# A helical minibinder for arsenate reductase

A methionine at the start of a short helix is the landmark of this site on arsenate reductase from Gemmatimonadota. Lysines and arginines surround it, so a binder meets a greasy side chain in a positively charged setting. The binder here is a 69-residue design with three helices.

Target sequence: MADGAGEGVEVYWLPHCSTCVKAVAYLREKGVPIRGLRDLKAQPLSGDEVRDLANRVGGAEKLFSRRAMKYRKRGLHEQDLSEDDLRRLMAEEYTFVTRPVIVRGERATAGFSAKRIDELVR

Starting binder: DDEEEIYDELYYRVYKRLSKEYPESFRLYYGTDPESIESEEERERVEERIDELDDIFQDAFNNLLDELQ

Co-folded model of the target and the binder:
């Protein structure tokens, strides 16, 4: 059993992102301990970390952000991208990682959703 | 697909709004090749501005999606 799984969450975020700020505020309002805040720009994810997060959210496609401007600028929206492609892209460029990612033990949720956060922290 | 058409519409709405709010940043994003900049310090500064615009764009996109629920 992973340490801290029952005590709180790890949050991967950008401190100036309003969606991330809302998620942190929601967690604090519910009394959920935040064990760590990882700035995705200052400390980008390694390939191993991307794989681990993708597994915990239920797939690389759930972790990958098609809302990034670079997604269209690089023409990726016109390509059939495999799960390996998505993981490689997220490891190379933090803007492709959906934020926030909230992790509790072996499970995680990507993006802000009060419902999914509630399910994660029950 | 219908989901792609909705995505495209939202993308262009965010693009239009932010290009008016941040015209210099958009000009930099599409008009500058960071690899052509000789100074490493200036290149890093330009890349930071480009990344910041992308971050702002995605946050605006996410807020727009929240409003549609």
């Amino acid at each position: 059993m992973a340490d801290g799984a029952g005590e709180g969450v790890e949050v991967y975020w950008l401190p100036h992102c309003s969606t991330c700020v809302k998620a942190v505020a929601y967690l604090r309002e519910k009394g959920v301990p935040i064990r760590g805040l990882r700035d995705l720009k200052a400390q980008p994810l390694s390939g191993d970390e991307v794989r681990d997060l993708a597994n915990r959210v239920g797939g690389a496609e759930k972790l990958f952000s098609r809302r990034a401007m670079k997604y269209r600028k690089r023409g990726l929206h016109e390509q059939d991208l495999s799960e390996d492609d998505l993981r490689r892209l997220m490891a190379e460029e933090y803007t492709f990682v959906t934020r926030p990612v909230i992790v509790r033990g072996e499970r995680a949720t990507a993006g802000f959703s009060a419902k999914r956060i509630d399910e994660l922290v029950r | 697909d219908d989901e792609e058409e909705i995505y495209d519409e939202l993308y262009y709405r965010v693009y239009k709004r932010l290009s008016k709010e941040y015209p210099e940043s958009f000009r930099l994003y599409y008009g500058t090749d960071p690899e052509s900049i000789e100074s490493e310090e200036e290149r890093e500064r330009v890349e930071e501005r480009i990344d910041e615009l992308d971050d702002i764009f995605q946050d605006a996109f996410n807020n727009l999606l929240d409003e549609l629920q």

All structures and changes in binding described here come from computation, with no measurements behind them.

The binder's Phe26, Tyr29 and Tyr30 in helix 2, with Leu53 and Phe57 in helix 3, gather around that methionine, the target's Met69. Helix 3 also lays a row of polar side chains along the target, while helix 1 reaches the target's Arg66 and Arg72. Each round makes substitutions in the template, the best design so far, and is judged against it.

## The center of helix 3

Round 1 makes Y7E/D54R/Q58E, and predicted binding suffers greatly. In the template, Tyr7 of helix 1 rests on the target's Arg66. In helix 3, Asp54 hydrogen bonds to the backbone of the target's Met69 and Lys70, and Gln58 to its Ser65, Arg99 and Thr95 backbone. The variant has no reliable docked position. Arginine at 54 cannot accept hydrogen bonds as aspartate does, but any of the substitutions could be responsible.

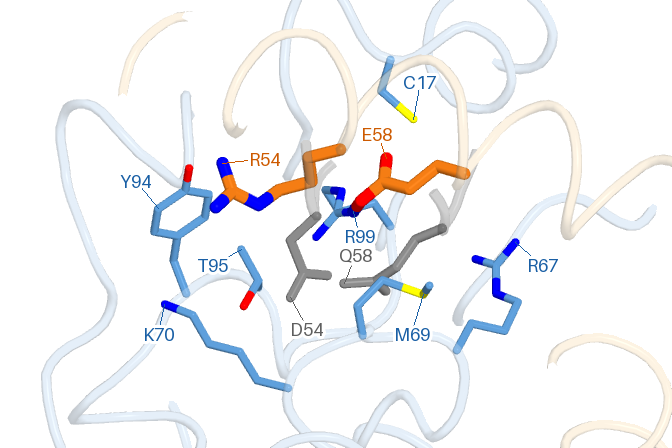
Q58E and D54R near the target's Met69, Lys70, Thr95 and Arg99, with old side chains gray, new ones orange and target residues blue. Here and below, any dashes link polar atoms that lie close in one sampled model; the text counts only contacts that most of the models share.

Round 2 tests F57V alone. Think of it as a major downgrade to predicted binding. The binder's Phe57 lies against the target's Met69, and with valine the complex becomes uncertain. Aromatic rings pair well with methionine, and the short, branched valine probably leaves a gap.

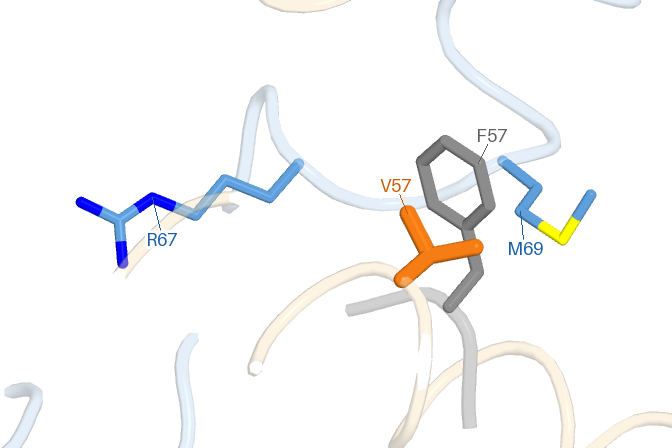
F57V beside the target's Arg67 and Met69.

The Q58H variant of round 3 is predicted to bind far less strongly. Besides its hydrogen bonds, the binder's Gln58 fits against the target's Arg67 and Ala68, whereas histidine yields no dependable pose. A flexible amide can donate and accept hydrogen bonds at once, and a rigid ring presumably cannot reach the same partners.

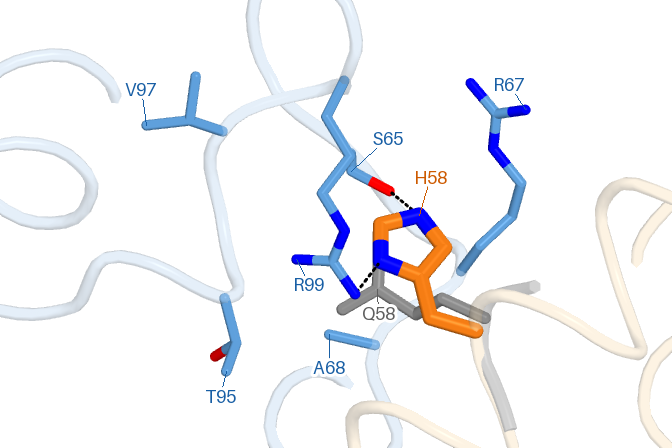
Q58H among the target's Ser65, Arg67, Ala68, Thr95 and Arg99.

## The flanks of helix 3

Round 4 makes E52R/F61E, and modeling suggests that the binder loses much of its affinity. In the template, Glu52 only grazes the target's Lys41, while Phe61, further along helix 3, lies on the target's Arg67. The variant cannot be placed with confidence. Losing a ring against arginine may be costly, as may bringing positive charge near a lysine.

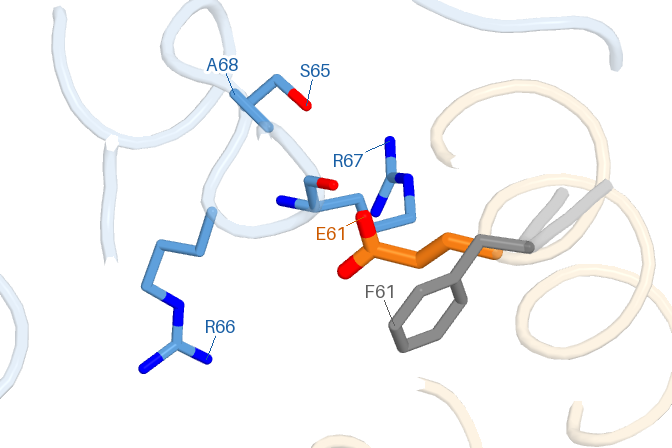
F61E, laid onto the earlier design's pose, near the target's Ser65, Arg66, Arg67 and Ala68.

With Y11E/D55T in round 5, predicted binding suffers. Tyr11 in helix 1 had leaned on the target's Arg72. Asp55 in helix 3 had touched the target's Leu14, hydrogen bonded to Tyr94 and formed a salt bridge with Arg99. No reliable pose remains. Threonine lacks the charge for that bridge, though the lost tyrosine may matter too.

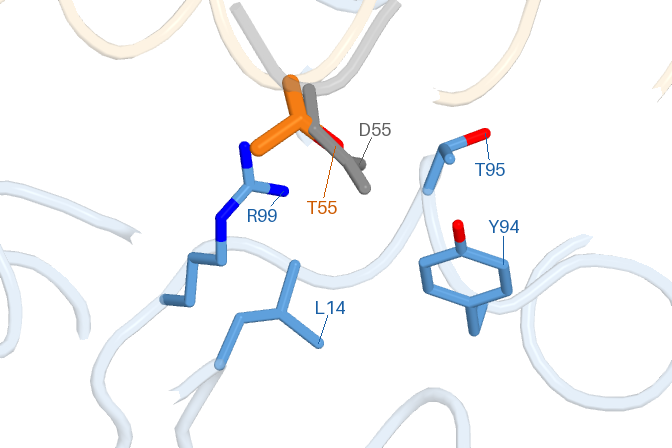
D55T near the target's Leu14, Tyr94, Thr95 and Arg99.

Round 6 brings E48I/F61W. Think of this pair as an upgrade to predicted binding. Position 48, early in helix 3, only brushes the target's Lys41 before and after, although the binder's Glu52 now forms a salt bridge with that lysine. Trp61 takes over the contact with the target's Arg67. Its broader ring plausibly suits arginine's flat, charged end, but its share of the gain is unknown. Both substitutions enter the template.

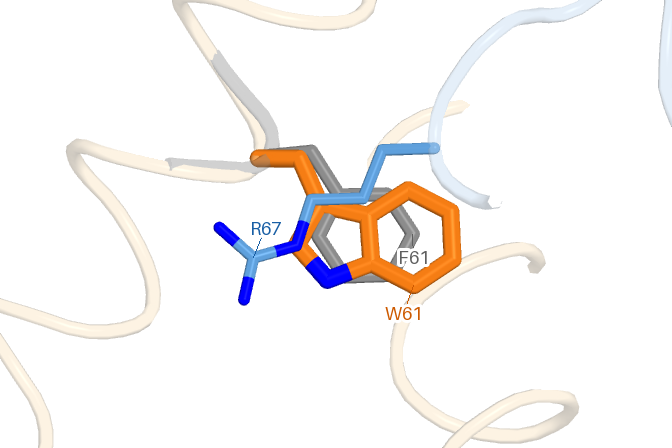
F61W beside the target's Arg67.

The Y29F/D59Y/W61K variant of round 7 is expected to bind much less strongly. In the template, Tyr29 of helix 2 hydrogen bonds to the backbone of the target's Lys70. Asp59 of helix 3 sits against the target's Cys17 and bonds to the backbone and side chains of Ser18 and Thr19. The variant finds no convincing placement. Tyrosine is likely too bulky to replace Asp59, and Lys61 would confront the target's Arg67 with a like charge.

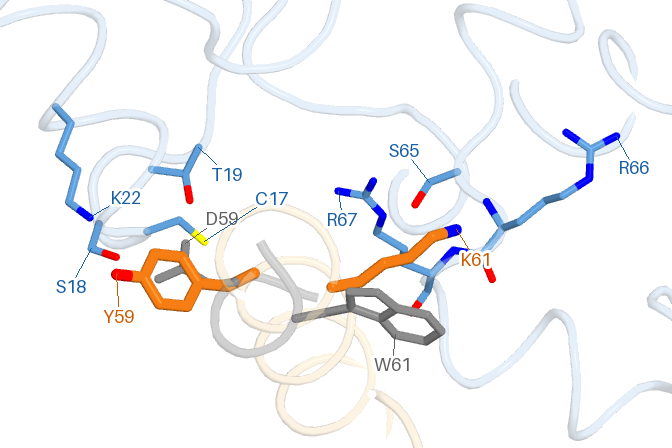
D59Y and W61K, laid onto the earlier design's pose, near the target's Cys17, Ser18, Thr19 and Arg67.

Round 8 makes Y11H/D54E/N62F, and modeling suggests a steep loss of affinity. The template's Tyr11 lies on the target's Arg72, its Asp54 holds the backbone at Met69 and Lys70, and its Asn62, in helix 3, hydrogen bonds to Arg67. The variant's pose is unresolved. Glutamate keeps the charge at 54 but may be too long, although the accompanying substitutions obscure its effect.

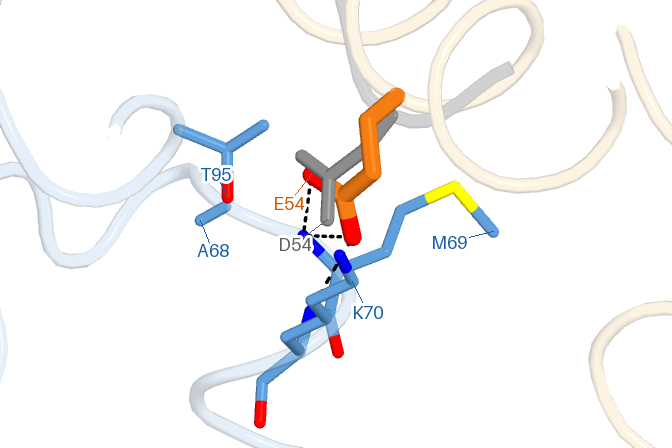
D54E near the target's Ala68, Met69, Lys70 and Thr95.

## The edge facing the target's Lys41

With I48D in round 9, predicted binding improves. Like isoleucine before it, the binder's Asp48 makes only glancing contact with the target's Lys41, so the contacts do not explain the gain. Longer-range attraction to a positive surface is one possibility. Asp48 is carried forward.

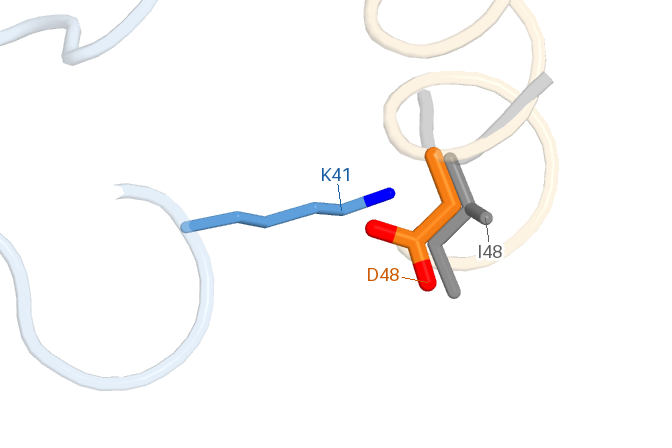
I48D near the target's Lys41.

Round 10 makes E47K/E52D/L65E, all in helix 3. Think of the set as an upgrade to predicted binding. The binder's Glu52 has no stable partner in the current template, whereas Asp52 forms a salt bridge with the target's Lys41. Glu65 forms one with the target's Arg67, which Leu65 merely skimmed. Position 47 has no lasting target contact either way. The new charge pairs may help, though no substitution is isolated. All three join the template.

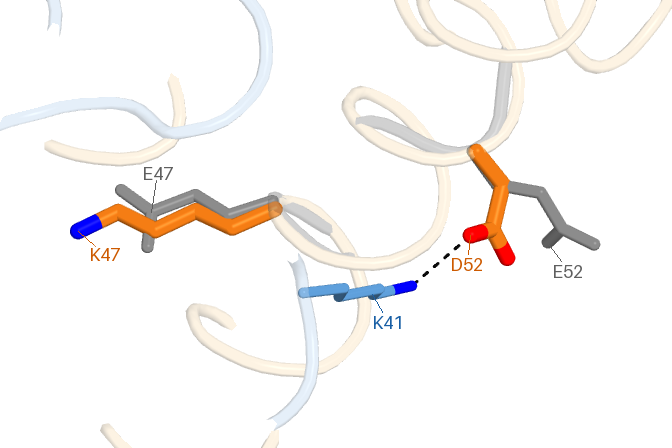
E52D and E47K near the target's Lys41.

## Around the target's Met69

The D54N variant of round 11 is predicted to bind less strongly. Asn54 keeps the hydrogen bonds to the backbone of the target's Met69 and Lys70 but no longer packs against Ala68 or Thr95. The binder's Tyr29 also loses its bond to the Lys70 backbone, and its Asp51 loses contact with Thr95. Since asparagine is nearly the same shape as aspartate, charge is the likely difference. The start of a helix exposes backbone NH groups and carries a partial positive charge, which suits a carboxylate.

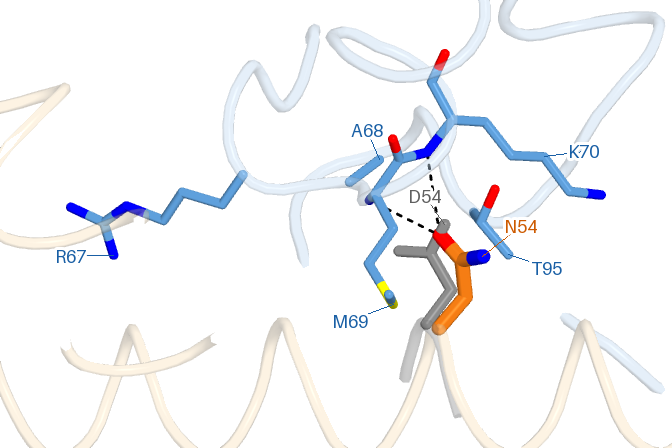
D54N near the target's Ala68, Met69, Lys70 and Thr95.

Round 12 makes I6L/L53F/F57Y, and modeling suggests that the binder loses affinity. Position 6 in helix 1 has no regular target contact with either side chain. Phe53 and Tyr57 both touch the target's Met69, as their predecessors did, but the binder's Tyr12 loses a hydrogen bond to the target's Arg72. Extra bulk around the methionine may shift the fit, though the cause is uncertain.

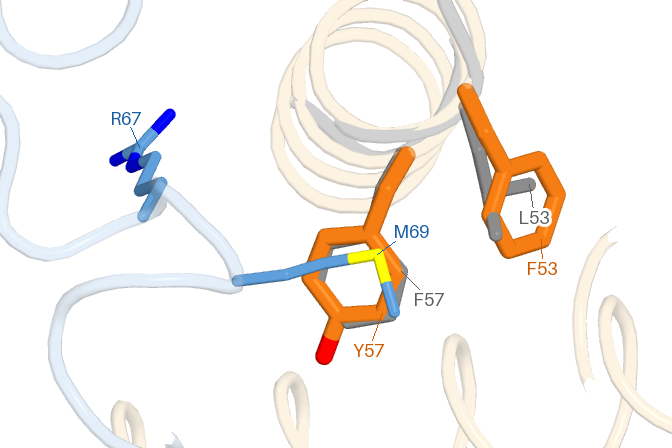
F57Y and L53F beside the target's Arg67 and Met69.

With Y29K/D54M/Q58I in round 13, predicted binding suffers severely. The template's Tyr29 lies against the target's Met69 and Lys73, while Asp54 and Gln58 supply the central hydrogen bonds. No trustworthy complex emerges. Methionine and isoleucine cannot reproduce that polar network, and Lys29 would put a positive charge among the target's lysines.

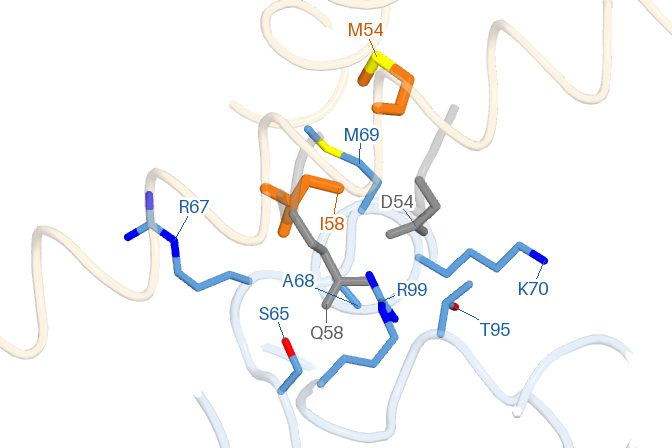
Q58I and D54M near the target's Ser65, Met69, Lys70, Thr95 and Arg99.

## Helix 2 and the far end of helix 3

Round 14 tests G31N. Think of it as roughly neutral for predicted binding. Neither side chain at this helix 2 position holds a contact with the target. The binder's Glu65 gains some packing against the target's Arg67, without evident benefit, and the template keeps Gly31.

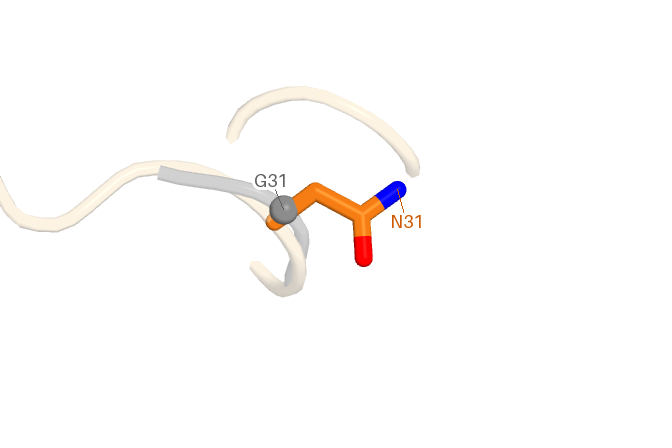
G31N, with no target residue close enough to be drawn.

The Y29F/D52E/E65L variant of round 15 is expected to bind about as strongly as the template. Phe29 gives up the hydroxyl's bond to the backbone of the target's Lys70, but packs against Met69, Lys70 and Lys73 and hydrogen bonds to Lys73 through its own backbone. The reversions at 52 and 65 remove their salt bridges to the target's Lys41 and Arg67. Unless the effects cancel, neither the hydroxyl nor these bridges is essential, which cautions against crediting the bridges for round 10. The template stands.

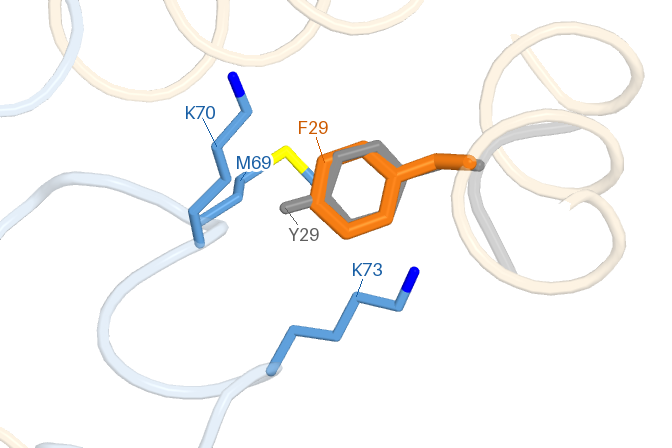
Y29F beside the target's Met69, Lys70 and Lys73.

Round 16 makes G31N/D66E, and modeling suggests that the binder roughly retains its affinity. Asn31 again finds no partner. Near the end of helix 3, Asp66 now only grazes the target's Lys22, and the longer Glu66 forms a salt bridge with it. Meanwhile the binder's Tyr12 loses its bond to the target's Arg72. The new bridge may offset that loss or simply be worth little, and neither substitution is kept.

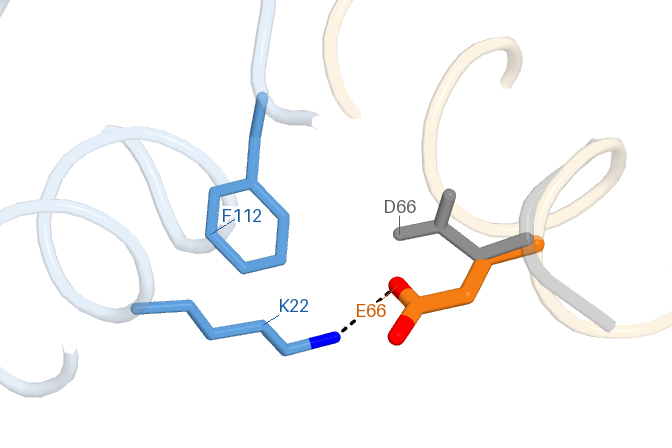
D66E near the target's Lys22 and Phe112.

With N62A in round 17, predicted binding is essentially unaffected. The binder's Asn62 hydrogen bonds to the target's Arg67, whereas alanine only brushes Arg67 and Thr19. The bond appears dispensable, perhaps because the binder's Trp61 and Glu65 already engage that arginine. The template retains Asn62.

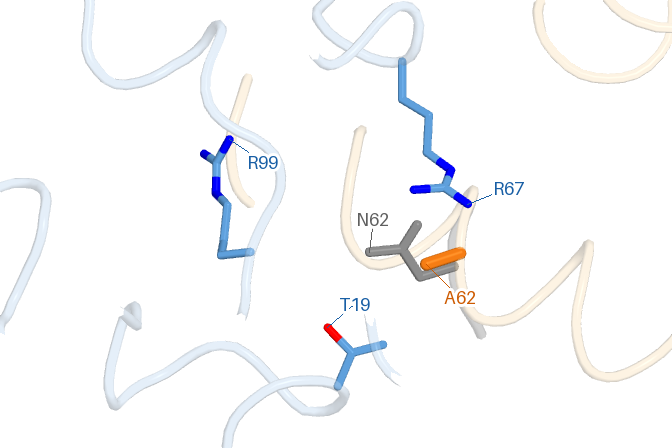
N62A near the target's Thr19, Arg67 and Arg99.

## Helix 1 and the acidic middle of helix 3

Round 18 makes Y7E/D51I/D54L. Think of it as a large downgrade to predicted binding. In the template, Tyr7 lies on the target's Arg66 and hydrogen bonds to its backbone. Asp51 forms a salt bridge with the target's Lys70 and touches Tyr94 and Thr95, despite sitting near the like-charged Glu93. The variant has no credible pose. Isoleucine would relieve that repulsion but forfeit the bridge, and Leu54 cannot accept the backbone hydrogen bonds that Asp54 does. The individual costs cannot be separated.

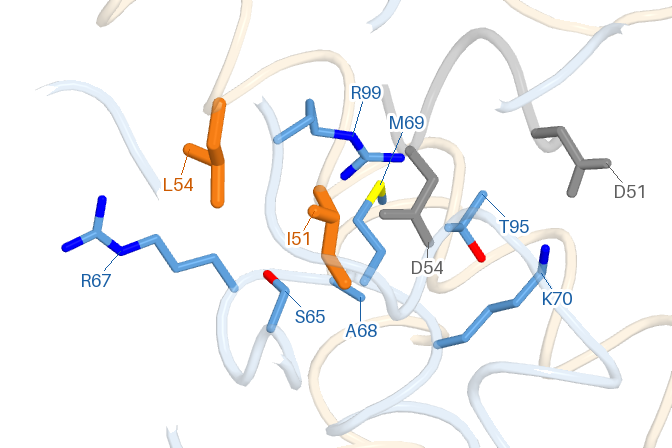
D51I and D54L, laid onto the earlier design's pose, near the target's Met69, Lys70, Thr95 and Arg99.

## What the target wants

The best design is the template from round 10, which differs from the start by E47K/E48D/E52D/F61W/L65E. It is predicted to bind far better than the starting binder, with a confidently modeled interface in which both Asp48 and Asp52 form salt bridges with the target's Lys41.

Final binder: DDEEEIYDELYYRVYKRLSKEYPESFRLYYGTDPESIESEEERERVKDRIDDLDDIFQDAWNNLEDELQ

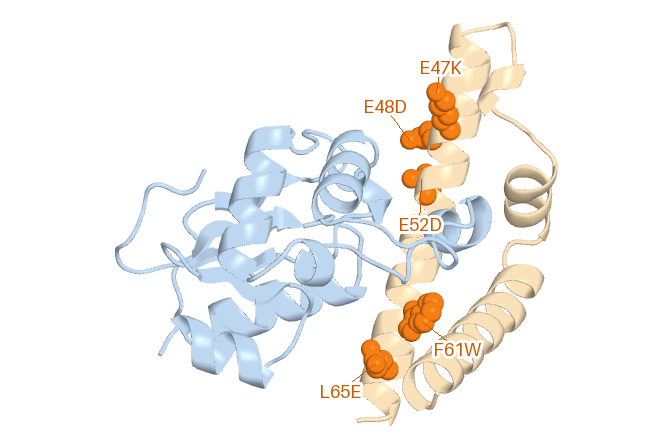
The final complex, with the target pale blue, the binder pale orange and side chains that differ from the start as orange spheres.

The predictions favor keeping the center of helix 3 intact. Single substitutions support aspartate at binder position 54 against the backbone of the target's Met69 and Lys70, phenylalanine at 57 against Met69, and glutamine at 58 between Ser65, Thr95 and Arg99. Aspartates at 51, 55 and 59 and tyrosines at 7 and 11 also look worth preserving, although they change only in combinations.

Around this center, the predictions favor an aromatic ring at binder position 29 and another at 61, where the best design sets tryptophan against the target's Arg67. Aspartate is preferred to isoleucine at 48. Acids at 52, 65 and 66 suit the target's positive rim, but their salt bridges show no clear individual benefit, and positions 31 and 62 tolerate the changes tried.

The predictions disfavor removing the charge at 54, shrinking 57 to valine, or replacing the amide at 58 with histidine. With less certainty, they also argue against crowding the target's Met69, putting greasy side chains into the central polar network, and facing the target's lysines and arginines with more positive charge.